# An antibody Fv against the helical face of a bacterial transposase

A helical surface crowded with charges poses an awkward chemical problem: every polar group that a binder covers gives up water and needs something in return. The site on this target, a probable transposase from bacteria, mixes lysine, arginine and acidic side chains with a stretch of glycines and nonpolar residues, and an antibody Fv has to accommodate them all. The structures and binding effects described here are computed predictions, and experiments might show something different.

Target sequence: MAYTNLRVHLIWSTKDRKQWFFDEFQEELSAYIGGVLRKRKHSLLAAGGVEDHIHLLVSIHPAQSISDCVRDIKSNSSVWVHEHLTNLKSFQWQTKYGAFSVSESSVDSVKAYVANQKEHHKKLTFKEEFMAILRKHGIQFDPRYVFE

Starting Fv: VH: DVQLQESGPSLVKPSQTLSLTCSVTGDYIRNTGWSWIRKFPGNRLEYMGYVSSDGRTDYNPSLKSRISITRDTSKNQYYLDLNSVTTEDTATYYCANEFMSYWGQGTLVTVSA VL: DIVLTQSPATLSVTPGNSVSLSCRASQSVEQFLHWYQQKSHESPRLLIKFAKFLYSGIPSRFSGSGSGTDFTLSINSVETEDFGMYFCQQDYSSPETFGGGTKLEIK

Co-folded model of the target and the binder:
């Protein structure tokens, strides 16, 4: 008998931070990602983003890896983008990603943060945001390579 | 353009294994997941299961250990095996992508002695 | 298993009039309900994903609404090409299930 609460804040950008996403399709893309996750027994708790990156708060099934979860999201959402947004045939995600644990006491604040991405990025770029998150979680990184 | 085409026998005897192939063109099957659905006489649809992009499967419990969905990425094909069929397995069988936005044309399989 | 109940079973309509088709789930499926059309001798055709999002290439006279347990597919100004079977489908919980269908026919 196992009791788990495995919540992860996932973050990554488009390839080279190209500004490909528009508001009108973000709600539908989030619903699609939610569907991908549910078929894998995960749950999407929150989604947000702006034109060049995405944030997801996910409840992870304990029998499956975070790396497989991210791979499923990226591959399926790329297919969705190519099918639905035919002018974006060159669309790609960056290869790397960020994944950060979220305690139950922090879930509501992370949900609010994820949902408020447009307001948050009036003042911050993705690079500034991502490095701040890495520092907050005590992760050492080389600024020359972190956005590859 | 993604296209799916079912192939296999149209008549299967009771107790035998029904085996179908879905051939996919216009995309690589390793990129996403792929499903099987069947439609019984009387217009009832039943989701049978899928195989994911990394080869994991999820099957309808009503089919339990009778069903197997496999794939061959080198041939860009995936397969349905349904063991121990009865006349109640007579249906039109469809292959489709995981989220069922693309469907094959369907193949009628009759299970009869 | 989540049961999807579609009503009415058959709906007769004169082209040009508008109709609504109902799908009720036995427990909440949130927004994970989808609508398909199937005409005679054709494969199912995806119309609406996630309760309300019109699939690419589907005419704007189709729309969907609802969440949780009660869902509606609406067709504004029915055209002769719209006659056929309509199915709802959920993928909120395994196994995925379909409704029993509504037949839309000419009055």
């Amino acid at each position: 008998m196992a009791y788990t609460n495995l919540r992860v804040h996932l973050i990554w950008s488009t390839k080279d931070r190209k500004q490909w996403f528009f508001d009108e399709f973000q709600e539908e893309l989030s619903a699609y990602i939610g569907g991908v996750l549910r078929k894998r027994k995960h749950s999407l708790l929150a989604a947000g983003g702006v034109e060049d990156h995405i944030h997801l708060l996910v409840s992870i099934h304990p029998a499956q890896s975070i790396s497989d979860c991210v791979r499923d999201i990226k591959s399926n959402s790329s297919v969705w983008v190519h099918e639905h947004l035919t002018n974006l045939k060159s669309f790609q995600w960056q290869t790397k990603y960020g994944a950060f644990s979220v305690s139950e006491s922090s879930v509501d604040s992370v949900k609010a943060y994820v949902a408020n991405q447009k307001e948050h990025h009036k003042k911050l770029t993705f690079k500034e945001e991502f490095m701040a998150i890495l520092r907050k979680h005590g992760i050492q990184f080389d600024p020359r390579y972190v956005f590859e | 353009d993604v296209q799916l085409q079912e192939s296999g026998p149209s008549l299967v005897k009771p107790s035998q294994t029904l085996s179908l192939t879905c051939s996919v063109t216009g995309d690589y099957i390793r990129n996403t997941g792929w499903s099987w659905i069947r439609k019984f006489p009387g217009n009832r649809l039943e989701y049978m299961g899928y195989v994911s992009s990394d080869g994991r499967t999820d099957y309808n419990p009503s089919l339990k250990s009778r069903i197997s969905i496999t794939r061959d990425t080198s041939k860009n094909q995936y397969y349905l095996d349904l063991n121990s069929v009865t006349t109640e397995d007579t249906a039109t069988y469809y292959c489709a992508n995981e989220f069922m936005s693309y469907w094959g044309q369907g193949t009628l399989v009759t299970v009869s002695a | 298993d989540i049961v999807l109940t579609q009503s009415p079973a058959t709906l007769s309509v004169t082209p040009g009039n508008s109709v609504s088709l109902s799908c009720r789930a036995s427990q909440s499926v949130e927004q994970f309900l989808h609508w398909y059309q199937q005409k005679s001798h054709e494969s199912p055709r995806l119309l609406i994903k996630f309760a309300k999002f019109l699939y690419s290439g589907i005419p704007s006279r189709f729309s969907g609404s609802g969440s949780g347990t009660d869902f509606t597919l609406s067709i504004n100004s029915v055209e002769t090409e719209d006659f056929g079977m309509y199915f709802c489908q959920q993928d909120y919980s395994s196994p995925e299930t379909f409704g029993g269908g509504t037949k839309l026919e000419i009055k």

Numbering runs sequentially along each chain and follows no antibody scheme. Residues marked heavy or light belong to the Fv, and all others to the target.

## CDR-H3 and the light-chain aromatics

The first mutant has glycine in place of heavy Phe99, a CDR-H3 residue whose ring lies against the target's Tyr32, Gly35, Val36 and Lys39. Predicted affinity falls steeply, and the Fv can no longer be placed on the target with confidence. The ring probably fills the space over Gly35, which a second glycine would leave empty.

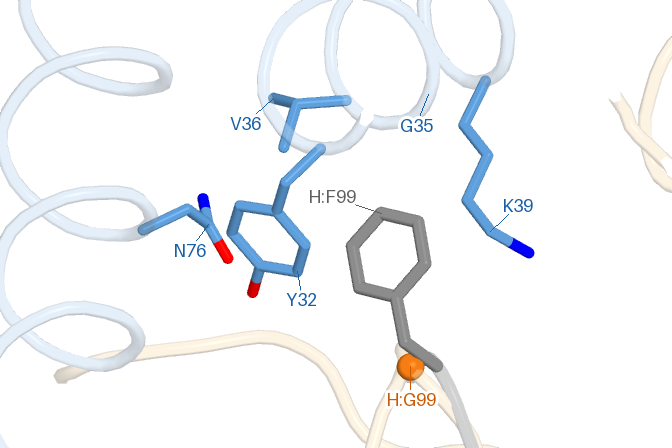
Glycine in place of heavy Phe99, overlaid on the earlier pose, with the old side chain gray, the new residue orange and target Tyr32, Gly35, Val36 and Lys39 blue. Here and below, any dashes link polar atoms that lie close in one sampled model; some don't hold up in repeat predictions, and the text doesn't count them.

The next puts leucine in place of both light Phe32, which covers Gly34, Gly35 and Arg38 from CDR-L1, and light Phe53, which rests on Glu27 and Glu28 from CDR-L2. The result is a large fall in predicted affinity, with no reliable pose. Branched leucine may fit less well than a flat ring, though either mutation could be responsible.

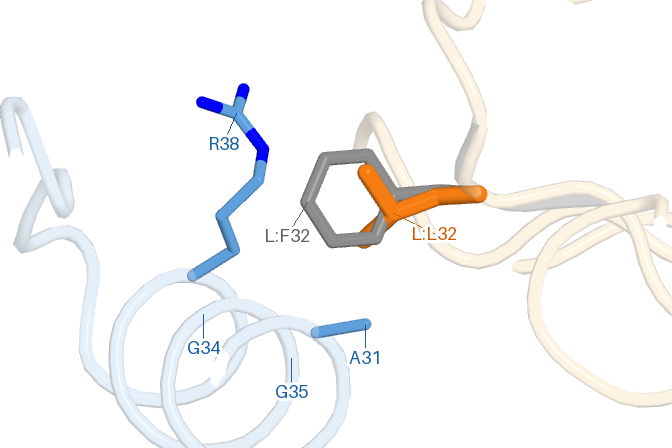
Leucine in place of light Phe32, overlaid on the earlier pose beside target Ala31, Gly34, Gly35 and Arg38.

Again from the starting design, tryptophan goes in place of heavy Glu98, which leans on Lys39 and forms a salt bridge with Arg40. Predicted affinity rises, making this the best design so far. The indole spreads over Tyr32, Gly35, Val36 and Lys39 and hydrogen-bonds to Asn76, taking over the Gly35 and Val36 contacts from heavy Phe99. Nearby, heavy Tyr47 gains a hydrogen bond to Lys39, heavy Tyr50 loses its bond to that residue's backbone, and heavy Arg56 pairs with Asp68. Burying a large ring that also has a polar partner seems to outweigh the lost salt bridge.

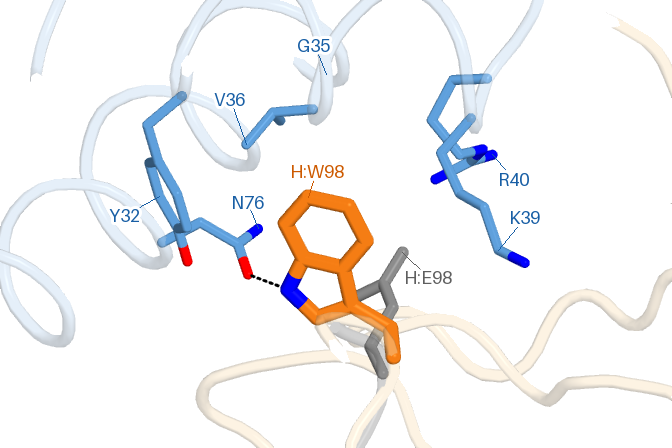
Tryptophan in place of heavy Glu98, with target Tyr32, Gly35, Val36, Lys39, Arg40 and Asn76.

## The second loop of each chain

With heavy Trp98 carried forward, a double mutant has arginine in place of heavy Ser53, a CDR-H2 hydrogen-bond partner of Asp72, and lysine in place of light Phe53, which lies on Glu27 and Glu28. Predicted affinity falls sharply, and the binding geometry becomes uncertain. Placing positive charges near these acids is evidently not enough; the lost ring, the bulk of arginine or both may be the cost.

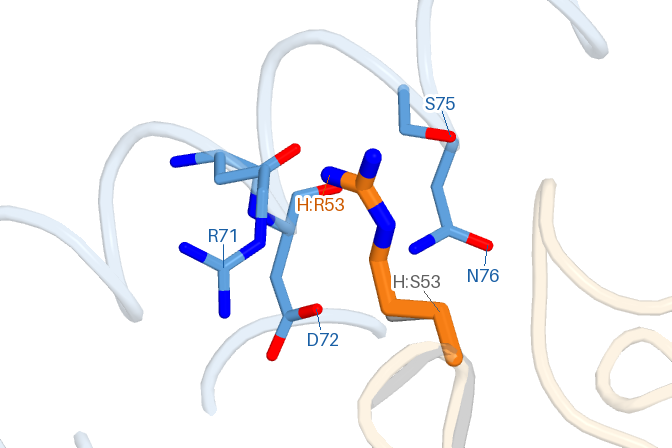
Arginine in place of heavy Ser53, superposed on the earlier pose near target Arg71, Asp72, Ser75 and Asn76.

Light Phe50, in CDR-L2, sits against Ala31 and Tyr32. With glutamate in its place, predicted affinity falls a long way and no dependable complex emerges. A carboxylate here would presumably shed water beside a largely nonpolar surface while failing to replace the ring's packing.

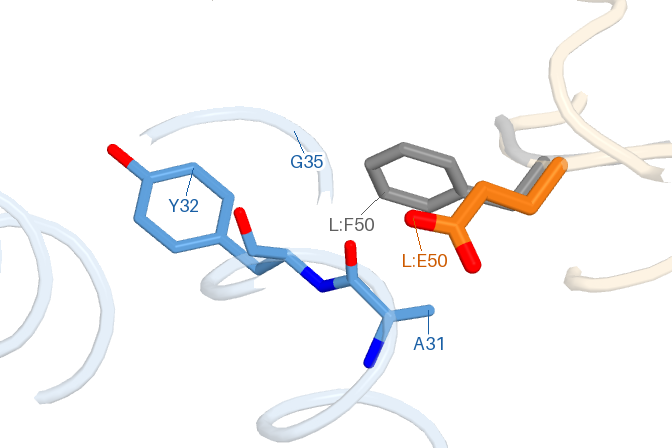
Glutamate in place of light Phe50, superposed on the earlier pose near target Ala31, Tyr32 and Gly35.

## Around target Tyr32

Next comes glutamate in place of heavy Phe99, whose packing in the best design so far is confined to Tyr32. Predicted affinity falls heavily, leaving the pose in doubt. Since glycine also does badly here, the ring itself probably matters, perhaps by supporting CDR-H3 as well as touching the target.

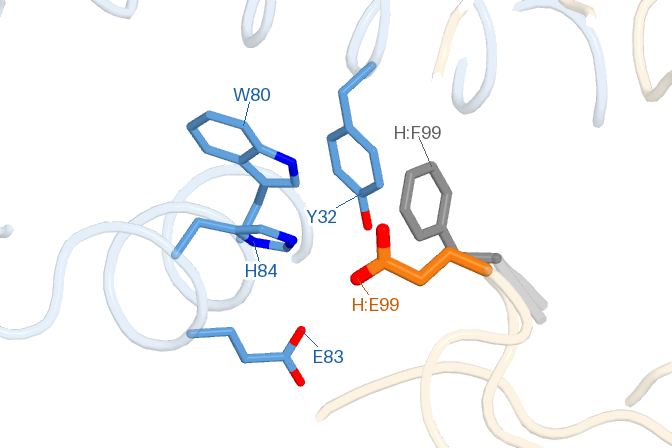
Glutamate in place of heavy Phe99, with target Tyr32, Trp80, Glu83 and His84.

Valine in place of light Phe50 offers Ala31 and Tyr32 an aliphatic neighbour where they had an aromatic one. Here too predicted affinity falls greatly, without a trustworthy pose. Charge alone is therefore unlikely to explain the glutamate result at this position, and both mutants suggest a need for the ring's size or flatness.

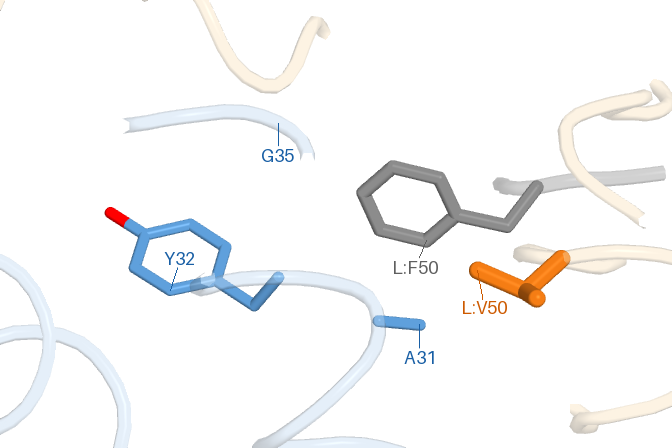
Valine in place of light Phe50, with target Ala31, Tyr32 and Gly35.

Another mutant has aspartate in place of heavy Trp98, the residue that spans Tyr32, Gly35, Val36 and Lys39 and bonds to Asn76. A steep fall in predicted affinity follows, and the Fv's placement is unresolved. Aspartate offers little nonpolar surface and may be too short to reach Arg40 as the original glutamate does.

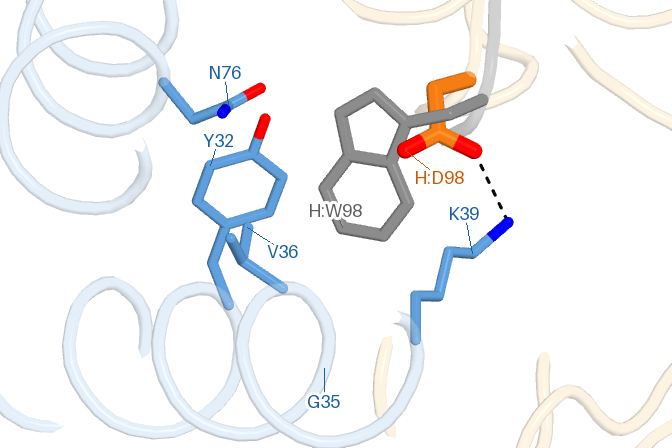
Aspartate in place of heavy Trp98, with target Tyr32, Gly35, Val36, Lys39 and Asn76.

## The contacts at target Glu83, Ser75 and Arg38

At the end of CDR-H3, heavy Tyr102 lies against Glu83 and hydrogen-bonds to it. Arginine in its place leaves predicted affinity about level, and the tyrosine stays. The arginine only grazes Glu83, so the original contact appears to contribute little.

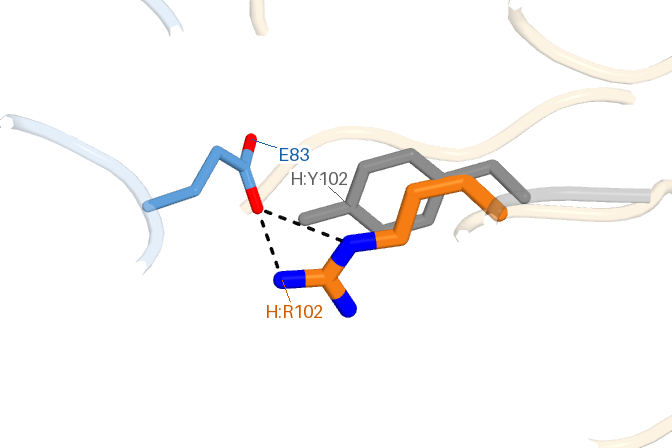
Arginine in place of heavy Tyr102, with target Glu83.

Arginine in place of heavy Asn31, a CDR-H1 residue with a backbone hydrogen bond to Ser75, comes together with alanine in place of light Phe32, the ring over Gly34, Gly35 and Arg38. Predicted affinity is essentially unchanged, and neither mutation is kept. The Ser75 bond persists, while the alanine scarcely reaches Arg38. Light Asp91 takes over from light Tyr92 in bonding to Arg38, light Lys49 bonds to His84, and heavy Thr32 settles against Asn76. These shifts may compensate for the missing ring. That it can be spared here hints that light Phe53 is the costlier loss in the double leucine mutant.

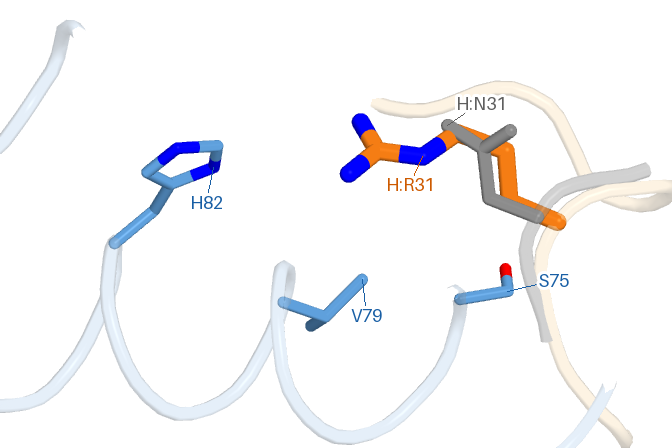
Arginine in place of heavy Asn31, with target Ser75, Val79 and His82.

## CDR-H2 and CDR-L3

The following mutant combines isoleucine in place of heavy Ser53, which bonds to Asp72, with glutamine in place of light Tyr92, a CDR-L3 residue that rests on Arg38 and makes a backbone hydrogen bond to it. Predicted affinity rises, and both mutations join the best design so far. The isoleucine brushes Arg71, Asp72, Ser75 and Asn76, while the glutamine keeps the backbone bond without the packing. These contacts do not explain the gain, and neither mutation can be credited alone.

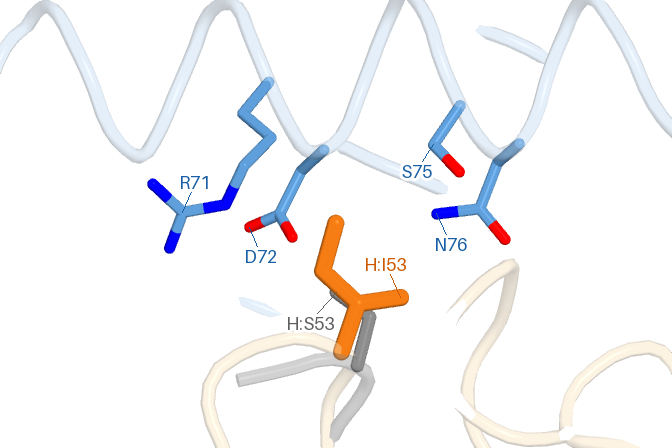
Isoleucine in place of heavy Ser53, with target Arg71, Asp72, Ser75 and Asn76.

Next door, alanine goes in place of heavy Ser52, which presses against Arg40. This brings a rise in predicted affinity, and the alanine is carried forward. It hardly touches Arg40 itself, but heavy Trp98 now packs there and gains a backbone hydrogen bond with Lys39. Heavy Tyr50 trades its packing on Lys39 for a bond to that residue's backbone, while the links from heavy Tyr47 to Lys39 and heavy Arg56 to Asp68 disappear. Removing the hydroxyl plausibly lets the heavy chain settle better around Lys39 and Arg40.

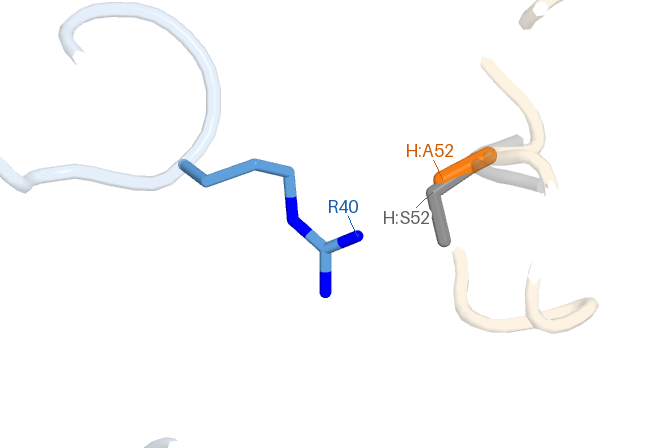
Alanine in place of heavy Ser52, with target Arg40.

Heavy Asp54 has mixed surroundings, forming a salt bridge with Arg40 while lying near the like charge of Asp68. When tyrosine takes its place, predicted affinity falls. The ring lies on Arg71, but the salt bridge is gone and the rearrangement that came with heavy Ala52 is reversed. Pairing with Arg40 seems worth more than relief from Asp68.

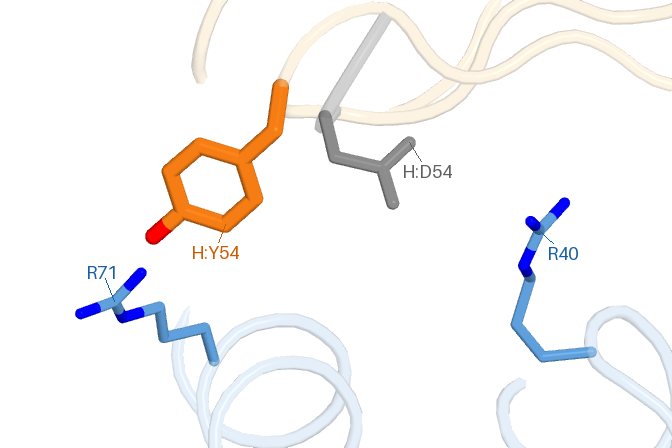
Tyrosine in place of heavy Asp54, with target Arg40 and Arg71.

## The heavy chain at target Ser75 and Asn76

Glutamate in place of heavy Trp98 restores the starting residue at a position that now contacts Lys39, Arg40 and Asn76. Predicted affinity falls. The glutamate leans on Lys39 and recovers its salt bridge with Arg40, but CDR-H1 loses its hydrogen bonds to Ser75 and Asn76, and heavy Ile53 comes away from Arg71. Tryptophan probably helps seat these neighbouring loops, while the salt bridge may explain why glutamate costs less than aspartate does in the earlier background.

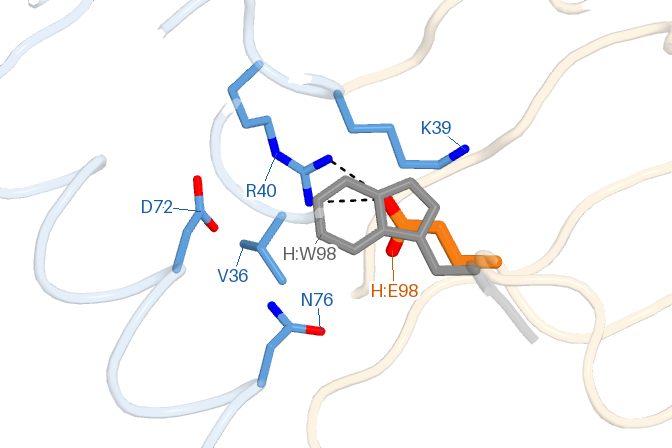
Glutamate in place of heavy Trp98, with target Val36, Lys39, Arg40, Asp72 and Asn76.

In the best design so far, heavy Thr32 hydrogen-bonds to Asn76. Valine in its place exchanges a hydroxyl for a methyl, and predicted affinity falls. The valine makes only glancing contact with Asn76, heavy Asn31 loses its bond to Ser75, and heavy Ile53 leaves Arg71 and Asp72. Some packing appears elsewhere, but heavy Asp54 also nears the like charge of Asp72. Because valine and threonine are so similar in shape, the missing hydroxyl is the likely cause.

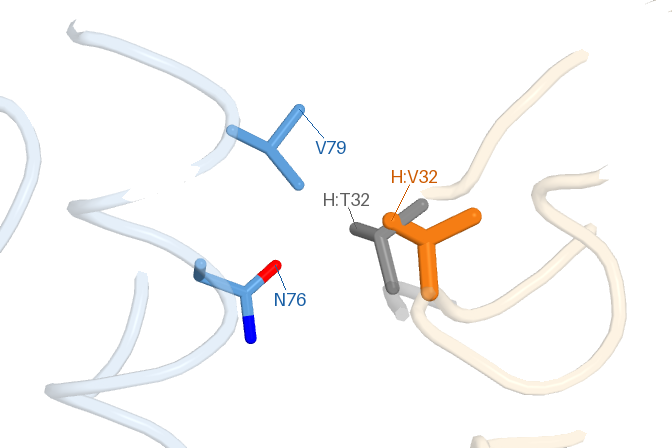
Valine in place of heavy Thr32, with target Asn76 and Val79.

Arginine in place of heavy Asn31, the backbone partner of Ser75, now appears as a single mutation. The outcome is a fall in predicted affinity. The arginine keeps that bond, lies along Val79 and hydrogen-bonds to His82, while heavy Ile53 loses its packing on Asp72. The new contacts may not repay that loss and the ordering of a long side chain. The earlier, neutral mutant with this arginine differs at several other positions, so the effect may depend on context.

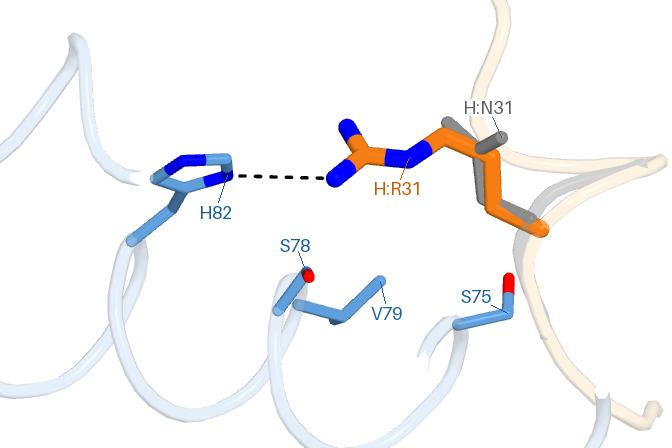
Arginine in place of heavy Asn31, with target Ser75, Ser78, Val79 and His82.

## The interface as a whole

The best design overall carries heavy Ala52, heavy Ile53, heavy Trp98 and light Gln92. Its predicted affinity is far above that of the starting Fv, and its interface is modelled with confidence.

Final Fv: VH: DVQLQESGPSLVKPSQTLSLTCSVTGDYIRNTGWSWIRKFPGNRLEYMGYVAIDGRTDYNPSLKSRISITRDTSKNQYYLDLNSVTTEDTATYYCANWFMSYWGQGTLVTVSA VL: DIVLTQSPATLSVTPGNSVSLSCRASQSVEQFLHWYQQKSHESPRLLIKFAKFLYSGIPSRFSGSGSGTDFTLSINSVETEDFGMYFCQQDQSSPETFGGGTKLEIK

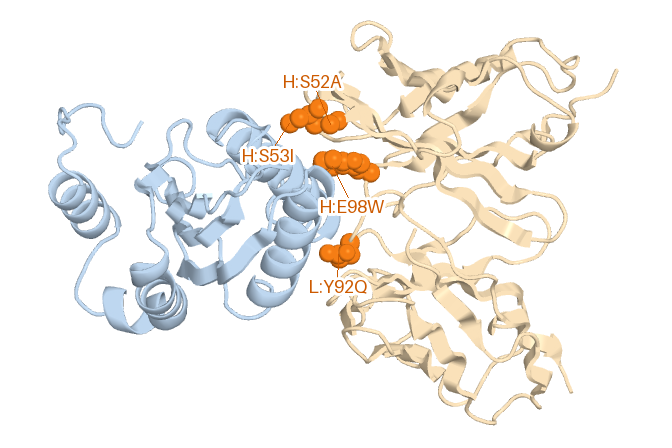
The whole final complex, with the target pale blue, the Fv pale orange and the side chains that differ from the start as orange spheres.

The predictions favor large aromatic side chains along the target helix running through Ala31, Tyr32, Gly35 and Lys39. Heavy Phe99 and light Phe50 cover this stretch, and heavy Trp98 reaches from Lys39 and Arg40 across to Asn76. Light Phe53 probably belongs with them, although it is never changed alone. Light Phe32 and heavy Tyr102 appear more tolerant.

Around these rings, the predictions favor compact residues with specific roles: a hydroxyl at heavy position 32 for Asn76, a carboxylate at heavy position 54 for Arg40, asparagine over arginine at heavy position 31, and alanine over serine at heavy position 52. Heavy Ile53 and light Gln92 are supported only as a pair. The modelled salt bridges from light Asp91 and light Glu96 to Lys39, and from light Lys52 to Glu27, remain untested.

Above all, the predictions argue against putting small or acidic residues in place of the central rings. Nor do they reward added positive charge: despite the acids on this surface, no mutant that introduces arginine or lysine raises predicted affinity.